Editing a nanobody against a HicB-like antitoxin

The target is a HicB-like antitoxin of toxin-antitoxin system domain-containing protein, with this sequence: MKKAFRYNIIFRPEPEGGFTAIIPSLPGCVTHGRNLLEAKRMATDAIEGYIASLEKHKEPIPNDEENFFASVEVKSIHVHG

The starting nanobody, numbered sequentially along its chain, is: QWQLVESGGGLVQAGGSLRLSCTASGFTFSLYVMGWYRQTAGNEREWVALILTRGHANYADSVKGRFTISRDNAKNTVYLQMNSLKPEDTAVYYCTAVRQIGGGGLLKYWGQGTPVTVSS

Modelled complex:
């Protein structure tokens, strides 16, 4: 059975406009788009190229399929002195 | 101290070609995603191209098929080959270097820019 391949993406809005897409499980896989849809498209393309390079060099291929992000709300902690 | 120095800009007729270069120092070049932005008379800075650490390239739709980004890690240099130039490509071109520093954090460096003018 084929294993599903998923990769988590962090989108960061940039001061100069557009979004930087960061793929934490693929070190050095960072790209950009003028808007979120383009950034997602560019990230997908970059991930595919990154994986192809890993395959070519017989390097392990990371997979985020079992990984997920979650958020928790915490009480404010006084950090000012 | 890091440095990014662009070169290769100038005046060219529409349909012509230019090759921009950006030489880096003061950081481990191979760890950085390298790229080009441009700023036109409309005053908006526009992303043009990026080349990832393993050599994959992304392009803005407006330049895809006409521009090629490449890198030479031995020379700490990124290139932008610009073919089939149009007057709308007239801009100041800025070199960038980008590195992820954990979570969603980034280091981003900018060059001083090299002007390109494409006459009709």
């Amino acid at each position: 059975m084929k294993k599903a391949f998923r990769y988590n993406i962090i989108f960061r809005p940039e001061p100069e406009g557009g979004f930087t897409a960061i793929i934490p499980s693929l070190p050095g896989c960072v790209t950009h788009g003028r808007n979120l849809l383009e950034a997602k498209r560019m990230a997908t393309d970059a991930i595919e190229g990154y994986i192809a390079s890993l395959e070519k060099h017989k390097e392990p291929i990371p997979n985020d399929e079992e990984n997920f992000f979650a958020s928790v709300e915490v009480k404010s902690i006084h950090v000012h002195g | 101290q890091w440095q990014l120095v662009e070169s290769g800009g100038g005046l060219v007729q529409a349909g012509g070609s230019l090759r921009l270069s950006c030489t880096a120092s003061g950081f481990t070049f191979s760890l950085y995603v390298m790229g080009w932005y441009r700023q036109t008379a409309g005053n908006e800075r526009e992303w043009v191209a990026l080349i990832l650490t393993r050599g994959h390239a992304n392009y803005a739709d407006s330049v895809k098929g006409r521009f090629t980004i490449s890198r030479d890690n031995a020379k700490n240099t990124v290139y932008l080959q610009m073919n089939s130039l149009k007057p709308e490509d007239t801009a100041v071109y800025y070199c960038t270097a980008v590195r992820q520093i954990g979570g969603g954090g980034l280091l981003k460096y900018w060059g001083q820019g090299t002007p390109v003018t494409v006459s009709s």

Every structure and binding effect described here is computed rather than measured.

Problem. Lys108, in the binder's CDR3 loop, forms a salt bridge with target Glu16. Suppose we change Lys108 to Arg. What would happen to binding?

Solution. Probably little change at all. Arginine pairs with target Glu14 instead and hydrogen-bonds to Thr20, so either positive side chain seems able to find an acidic partner here. The starting design remains the template, our best design so far and the basis for the next step.

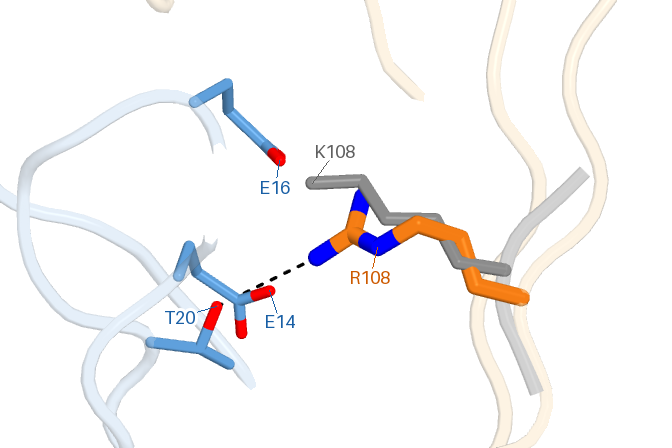
Lys108 to Arg, with the old side chain in gray, the new one in orange, and target Glu14, Glu16 and Thr20 in blue. Each close-up shows one of several predicted models, with close polar atoms joined by dashes; the text goes by what most predictions agree on, which may be fewer bonds.

Problem. Consider the same lysine, paired with target Glu16. How would you characterise the impact of Lys108 to Gly on the bound state?

Solution. The bound state is predicted to be greatly destabilised. No reliable pose emerges, so we can only infer that glycine lacks the charge and reach that lysine and arginine share, and may also loosen the loop. Lys108 stays.

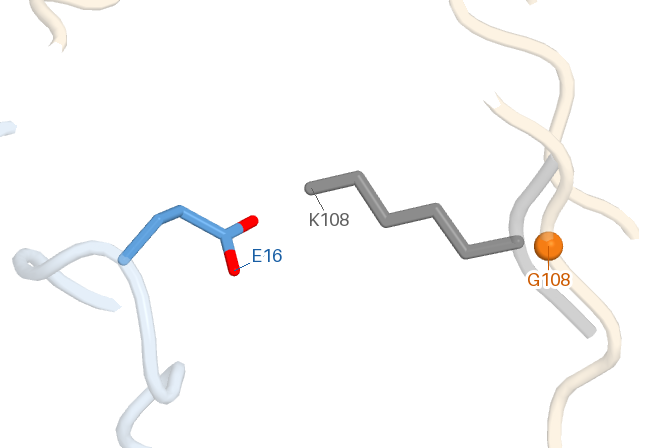
Lys108 to Gly, with the variant laid onto the earlier pose beside target Glu16.

Problem. Asn58, in the binder's CDR2, hydrogen-bonds to target Thr31 and Asp45 and rests against Met42. Would changing Asn58 to Gln improve our hit?

Solution. Yes, an improvement is predicted. Glutamine keeps those contacts and adds a hydrogen bond to the backbone of target Met42, although binder Trp47, Leu50 and His56 give up some packing. The extra methylene probably lets the amide reach further toward the target's helix. Gln58 enters the template.

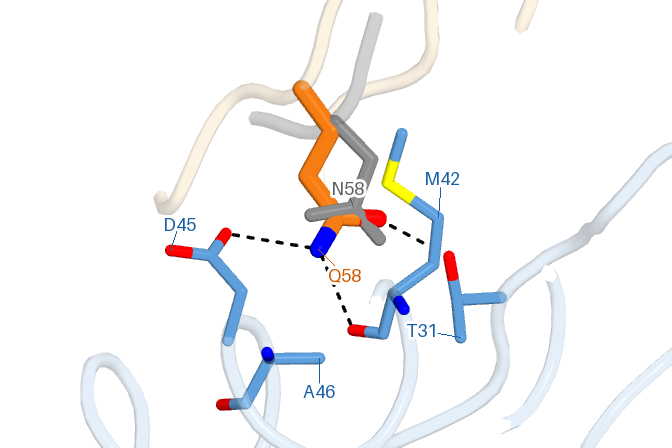
Asn58 to Gln, with target Thr31, Met42, Asp45 and Ala46.

Problem. Binder Leu52, also in CDR2, lies against target Cys29. Compare the Leu52 to Arg variant with the template: which binds more tightly?

Solution. The template is expected to. Arginine hydrogen-bonds to target Thr31 and the Val30 backbone and touches Ala46, but binder His56 and Gln58 lose their hydrogen bonds to target Asp45. Fitting a long, charged group here seems to cost more than its new bonds repay. Leu52 stays.

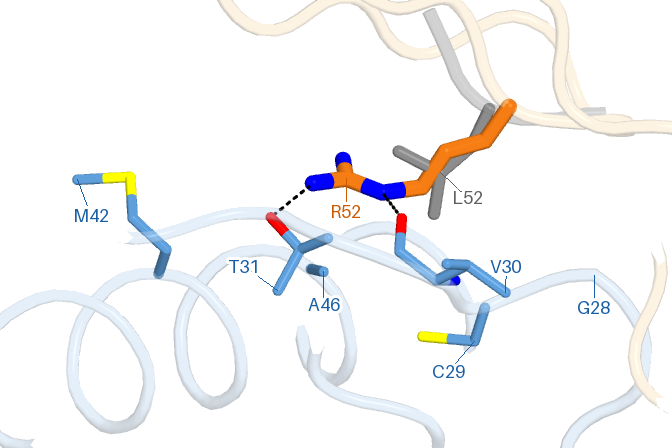
Leu52 to Arg, with target Cys29, Val30, Thr31 and Ala46.

Problem. Gly104, in the binder's CDR3, hydrogen-bonds through its backbone to target Arg12. Is binding preserved in the Gly104 to Ala variant?

Solution. Yes, predicted binding is essentially preserved. The hydrogen bond survives, as it needs no particular side chain, and the added methyl finds no partner. The salt bridge from binder Lys108 to target Glu16, seen at the start, reappears in this model without evident benefit. The template is unchanged.

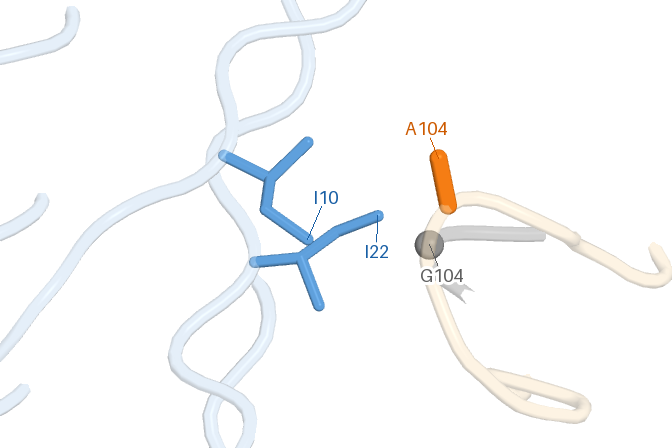
Gly104 to Ala, with target Ile10 and Ile22.

Problem. Binder Gln58 hydrogen-bonds to target Thr31, Asp45 and the backbone of Met42. Suppose we change Gln58 to Leu. What would happen to binding?

Solution. Probably very little. Leucine gives up those hydrogen bonds but sits against the same residues, while binder Trp47, Leu50 and His56 gain contact with target Glu38, His32 and Ala46, respectively. Closer packing may compensate for the lost polar bonds. We keep Gln58.

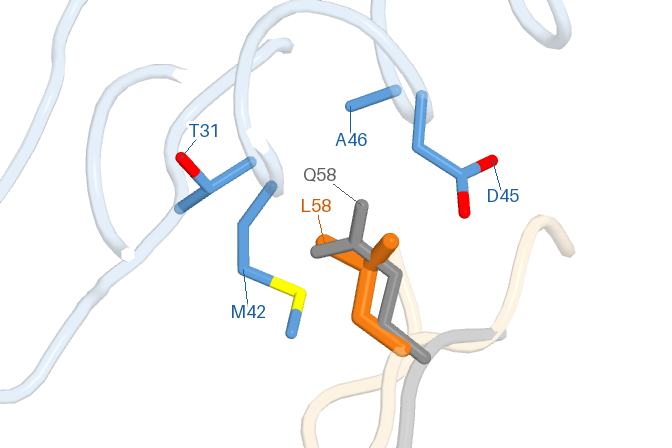
Gln58 to Leu, with target Thr31, Met42, Asp45 and Ala46.

Problem. Gln100, in the binder's CDR3, touches Ile22 on a target strand. How would you characterise the impact of Gln100 to Tyr on the bound state?

Solution. The modelled bound state is stabilised. Tyrosine covers target Pro24 as well as Ile22, and binder Val33 comes to rest on target Val30. A broad aromatic ring probably suits this nonpolar patch better than a flexible, polar amide does. Tyr100 joins Gln58 in the template.

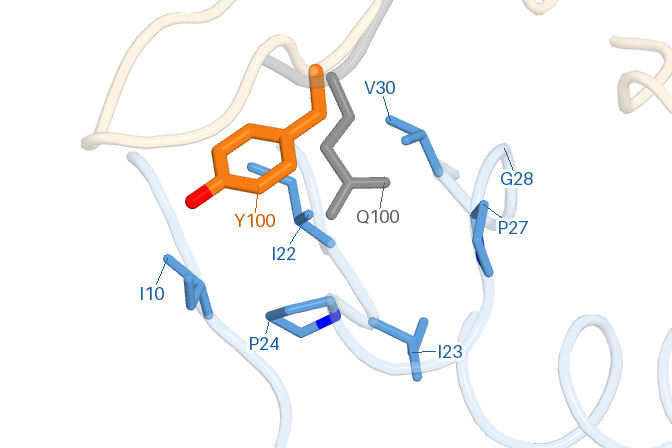
Gln100 to Tyr, with target Ile10, Ile22, Pro24 and Val30.

Problem. Arg54, in the binder's CDR2, lies along target Tyr50 and Ser53, hydrogen-bonds to Ser53 and forms a salt bridge with Glu59. Would changing Arg54 to Ser improve our hit?

Solution. No, a large setback is predicted. Serine only grazes target Ser53. It is apparently too short to cover this stretch of helix, and it has no charge to offer Glu59. Arg54 stays.

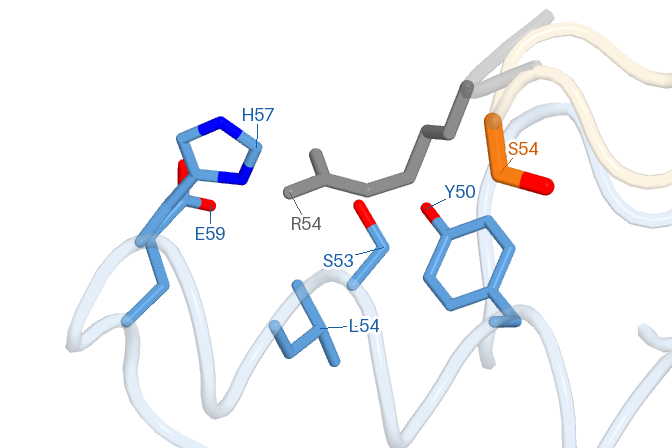
Arg54 to Ser, with target Tyr50, Ser53, Leu54, His57 and Glu59.

Problem. Return to binder Gln58, bonded to target Thr31, Asp45 and the Met42 backbone. Which binds more tightly, the Gln58 to Met variant or the template?

Solution. The template, by a wide predicted margin. Methionine touches target Met42, Asp45 and Ala46 but makes none of the hydrogen bonds. That loss alone cannot be the explanation, since leucine is tolerated. Methionine also loses touch with Thr31 and is more flexible, which may matter, though the contacts do not fully explain so large a drop. Gln58 stays.

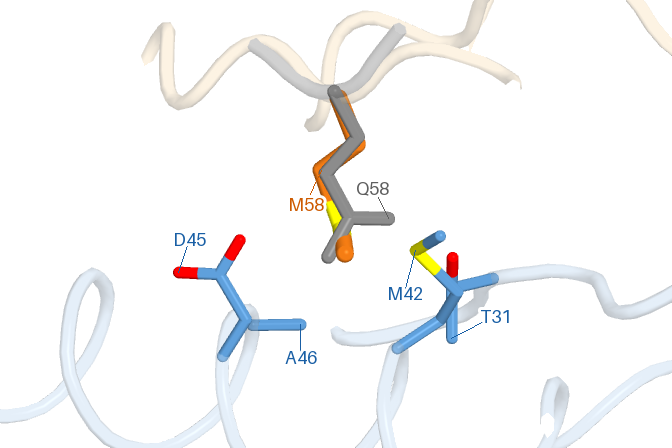
Gln58 to Met, with target Thr31, Met42, Asp45 and Ala46.

Problem. Binder Leu52 still sits against target Cys29. Is binding preserved in the Leu52 to Lys variant?

Solution. No, predicted binding is sharply reduced. The variant cannot be placed on the target with confidence, so there are no new contacts to read. Together with the arginine step, this suggests that long, positive side chains fit poorly here. The template stands.

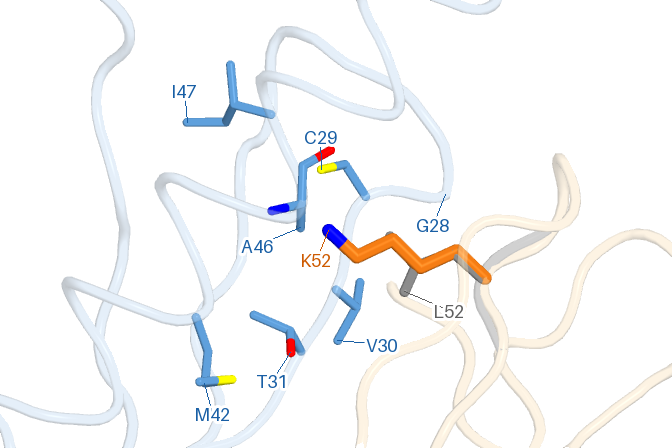
Leu52 to Lys, with the variant laid onto the earlier pose near target Cys29, Val30, Thr31 and Ala46.

Problem. Leu50, in the binder's CDR2, leans on Thr31 in a target strand. Suppose we change Leu50 to Asp. What would happen to binding?

Solution. It would probably weaken a great deal. Aspartate makes only glancing contact with target Thr31 and His32. The edit likely trades useful nonpolar contact for a charge that is partly shielded from water and has no partner. We keep Leu50.

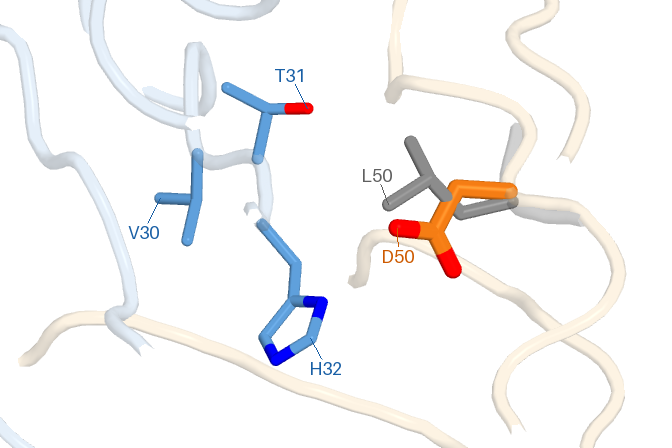
Leu50 to Asp, with target Val30, Thr31 and His32.

Problem. Take binder Leu52 again, in contact with target Cys29. How would you characterise the impact of Leu52 to Ile on the bound state?

Solution. The bound state is predicted to be stabilised. Isoleucine meets target Tyr50 instead, and neighbouring binder Thr53 gains hydrogen bonds to target Gly28, including a backbone-to-backbone link. Binder His56 also settles against target Asp45. Moving the branch closer to the backbone, with size and nonpolar character unchanged, seems to seat the loop better. Ile52 enters the template.

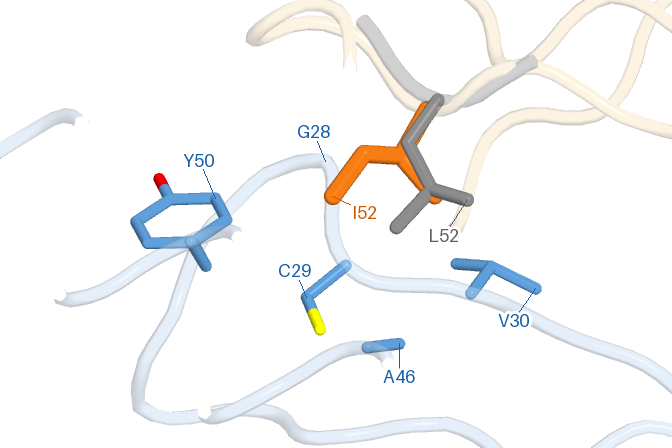
Leu52 to Ile, with target Gly28, Cys29, Val30, Ala46 and Tyr50.

Problem. In this template, binder Leu50 still contacts target Thr31. Would changing Leu50 to Pro improve our hit?

Solution. No, the prediction is a setback. Proline hardly reaches Thr31, and binder Tyr37 loses a hydrogen bond to target Glu14, although binder Trp47 gains one to target Glu38. As with aspartate, leucine's nonpolar reach is probably missed, and proline may also strain the backbone. Leu50 stays.

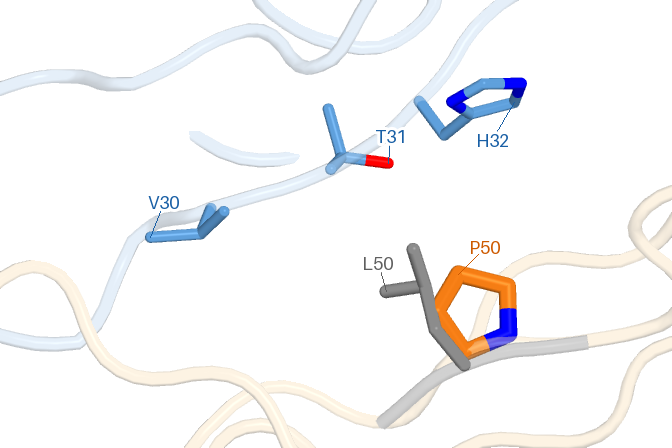
Leu50 to Pro, with target Val30, Thr31 and His32.

Problem. Binder Ile52 rests against target Tyr50. Compare the Ile52 to Thr variant with the template: which binds more tightly?

Solution. The template does, as modelled. Threonine merely brushes target Gly28 and Val30. Binder Thr53 loses its hydrogen bonds to Gly28, and binder Arg54 loses contact with target Leu54. Threonine branches as isoleucine does but is smaller and polar, so branching alone appears insufficient. We keep Ile52.

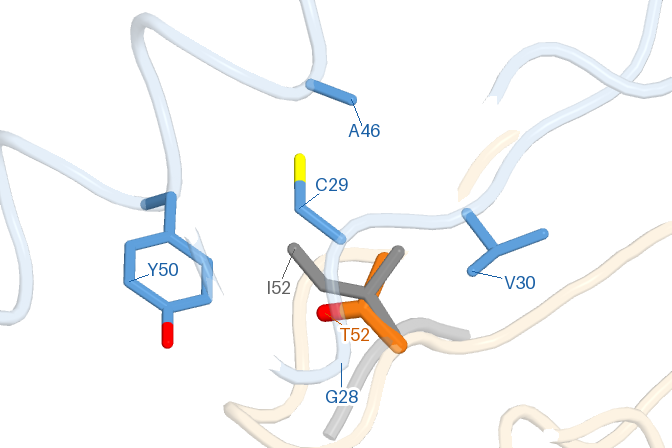
Ile52 to Thr, with target Gly28, Cys29, Val30, Ala46 and Tyr50.

Problem. Binder Arg54 now lies across target Tyr50, Ser53 and Leu54, with its hydrogen bond to Ser53 and salt bridge to Glu59. Is binding preserved in the Arg54 to Trp variant?

Solution. No, computed binding is greatly reduced. Tryptophan covers target Gly49, Tyr50 and Ser53 but makes neither polar interaction. Binder Ile52 also parts from target Tyr50, and binder Thr53 loses its bonds to target Gly28. With serine faring badly too, this position seems to need arginine's combination of reach and charge. Arg54 stays.

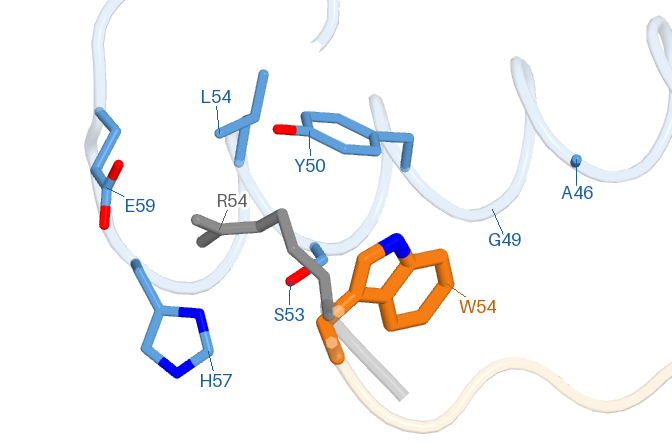
Arg54 to Trp, with target Gly49, Tyr50, Ser53, Leu54 and Glu59.

Problem. The backbone of binder Gly104 still hydrogen-bonds to target Arg12. Suppose we change Gly104 to Gln. What would happen to binding?

Solution. It would likely stay about the same. Glutamine makes no lasting contact with the target, which suggests that even the backbone bond contributes little. The template is unchanged.

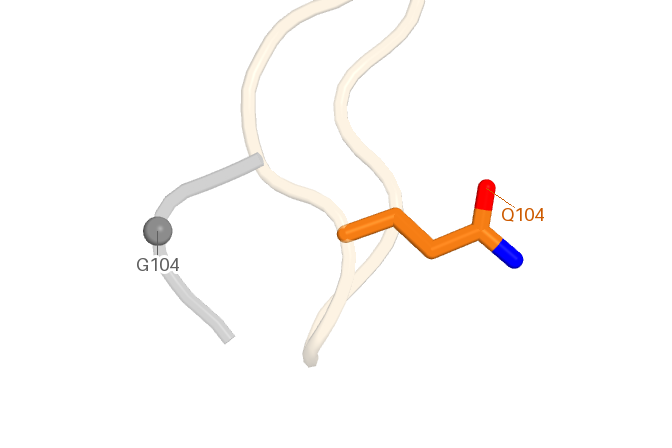
Gly104 to Gln, with the old binder laid onto the new pose and no target residue close enough to be drawn.

Problem. Stay with that glycine and its backbone bond to target Arg12. How would you characterise the impact of Gly104 to Asp on the bound state?

Solution. Its predicted stability is essentially unaltered. The backbone bond remains, no salt bridge forms, and binder Leu106 loses contact with target Arg12. An opposite charge nearby guarantees no gain, perhaps because side chains at this position mostly face water. Gly104 stays.

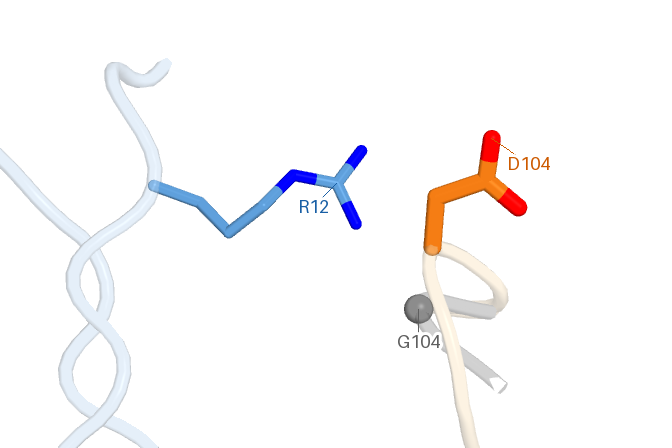
Gly104 to Asp, with target Arg12.

Problem. Leu106, in the binder's CDR3, nestles among Arg12, Thr20 and Ile22 on the target's strands. Would changing Leu106 to Gln improve our hit?

Solution. No, a large setback is expected. Glutamine still touches target Arg12 and hydrogen-bonds to Glu14, but it leaves Thr20 and Ile22, and binder Tyr37 loses its own bond to Glu14. The new polar contact appears to be a poor exchange for nonpolar packing. We keep Leu106.

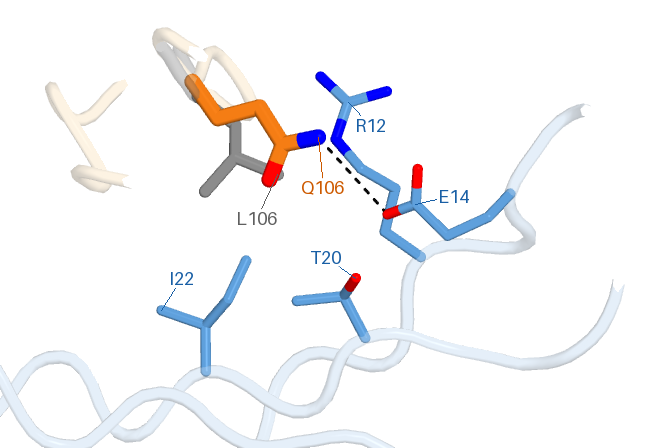
Leu106 to Gln, with target Arg12, Glu14, Thr20 and Ile22.

Problem. Start again from binder Leu106, against target Arg12, Thr20 and Ile22. Is binding preserved in the Leu106 to Ser variant?

Solution. No, predicted binding falls steeply. Serine hydrogen-bonds to target Arg12 but misses Thr20 and Ile22. Binder Gly104 loses its bond to Arg12, and binder Thr53 loses one to target Gly28. Both polar replacements leave the same patch uncovered, which is the likely cause. Leu106 stays.

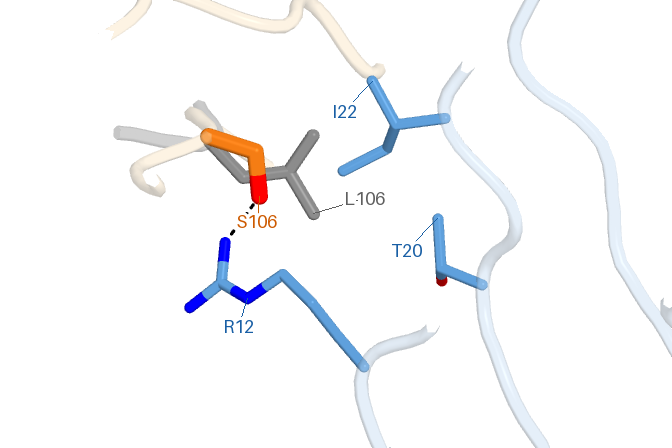
Leu106 to Ser, with target Arg12, Thr20 and Ile22.

The best design overall carries Asn58 to Gln, Gln100 to Tyr and Leu52 to Ile. It is predicted to bind far better than the starting nanobody, and its interface is modelled with confidence.

Its sequence is: QWQLVESGGGLVQAGGSLRLSCTASGFTFSLYVMGWYRQTAGNEREWVALIITRGHAQYADSVKGRFTISRDNAKNTVYLQMNSLKPEDTAVYYCTAVRYIGGGGLLKYWGQGTPVTVSS

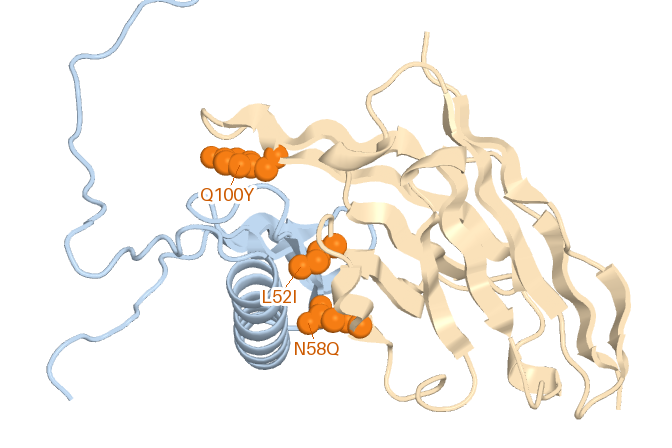
The whole final complex, with the target in pale blue, the binder in pale orange and the changed side chains Ile52, Gln58 and Tyr100 as orange spheres.

What, then, does this target want from a binder? The predictions favour an interface carried by CDR2 and CDR3. In CDR2 they favour nonpolar side chains at positions 50 and 52: leucine against target Thr31, and isoleucine against target Tyr50, with binder Thr53 bonded to the backbone of target Gly28. Position 54 does best with arginine, which spans the target's helix and pairs with Glu59. Position 58 takes glutamine, or about equally leucine, against target Thr31, Met42 and Asp45.

In CDR3 the predictions favour covering the patch around target Ile22 with an aromatic ring at position 100 and leucine at 106, and keeping a positive side chain at 108 near target Glu14 and Glu16. Position 104 tolerates every replacement tried and gains from none. Binder Val33, Tyr37, Trp47, His56 and Trp110 also contact the target, but their preferences are untested.

The predictions argue against aspartate or proline at 50, long positive or small polar side chains at 52, serine or tryptophan at 54, methionine at 58, polar side chains at 106 and glycine at 108. They also warn against judging an edit by its new hydrogen bonds alone, since these may come at the expense of packing or of a neighbour's bonds.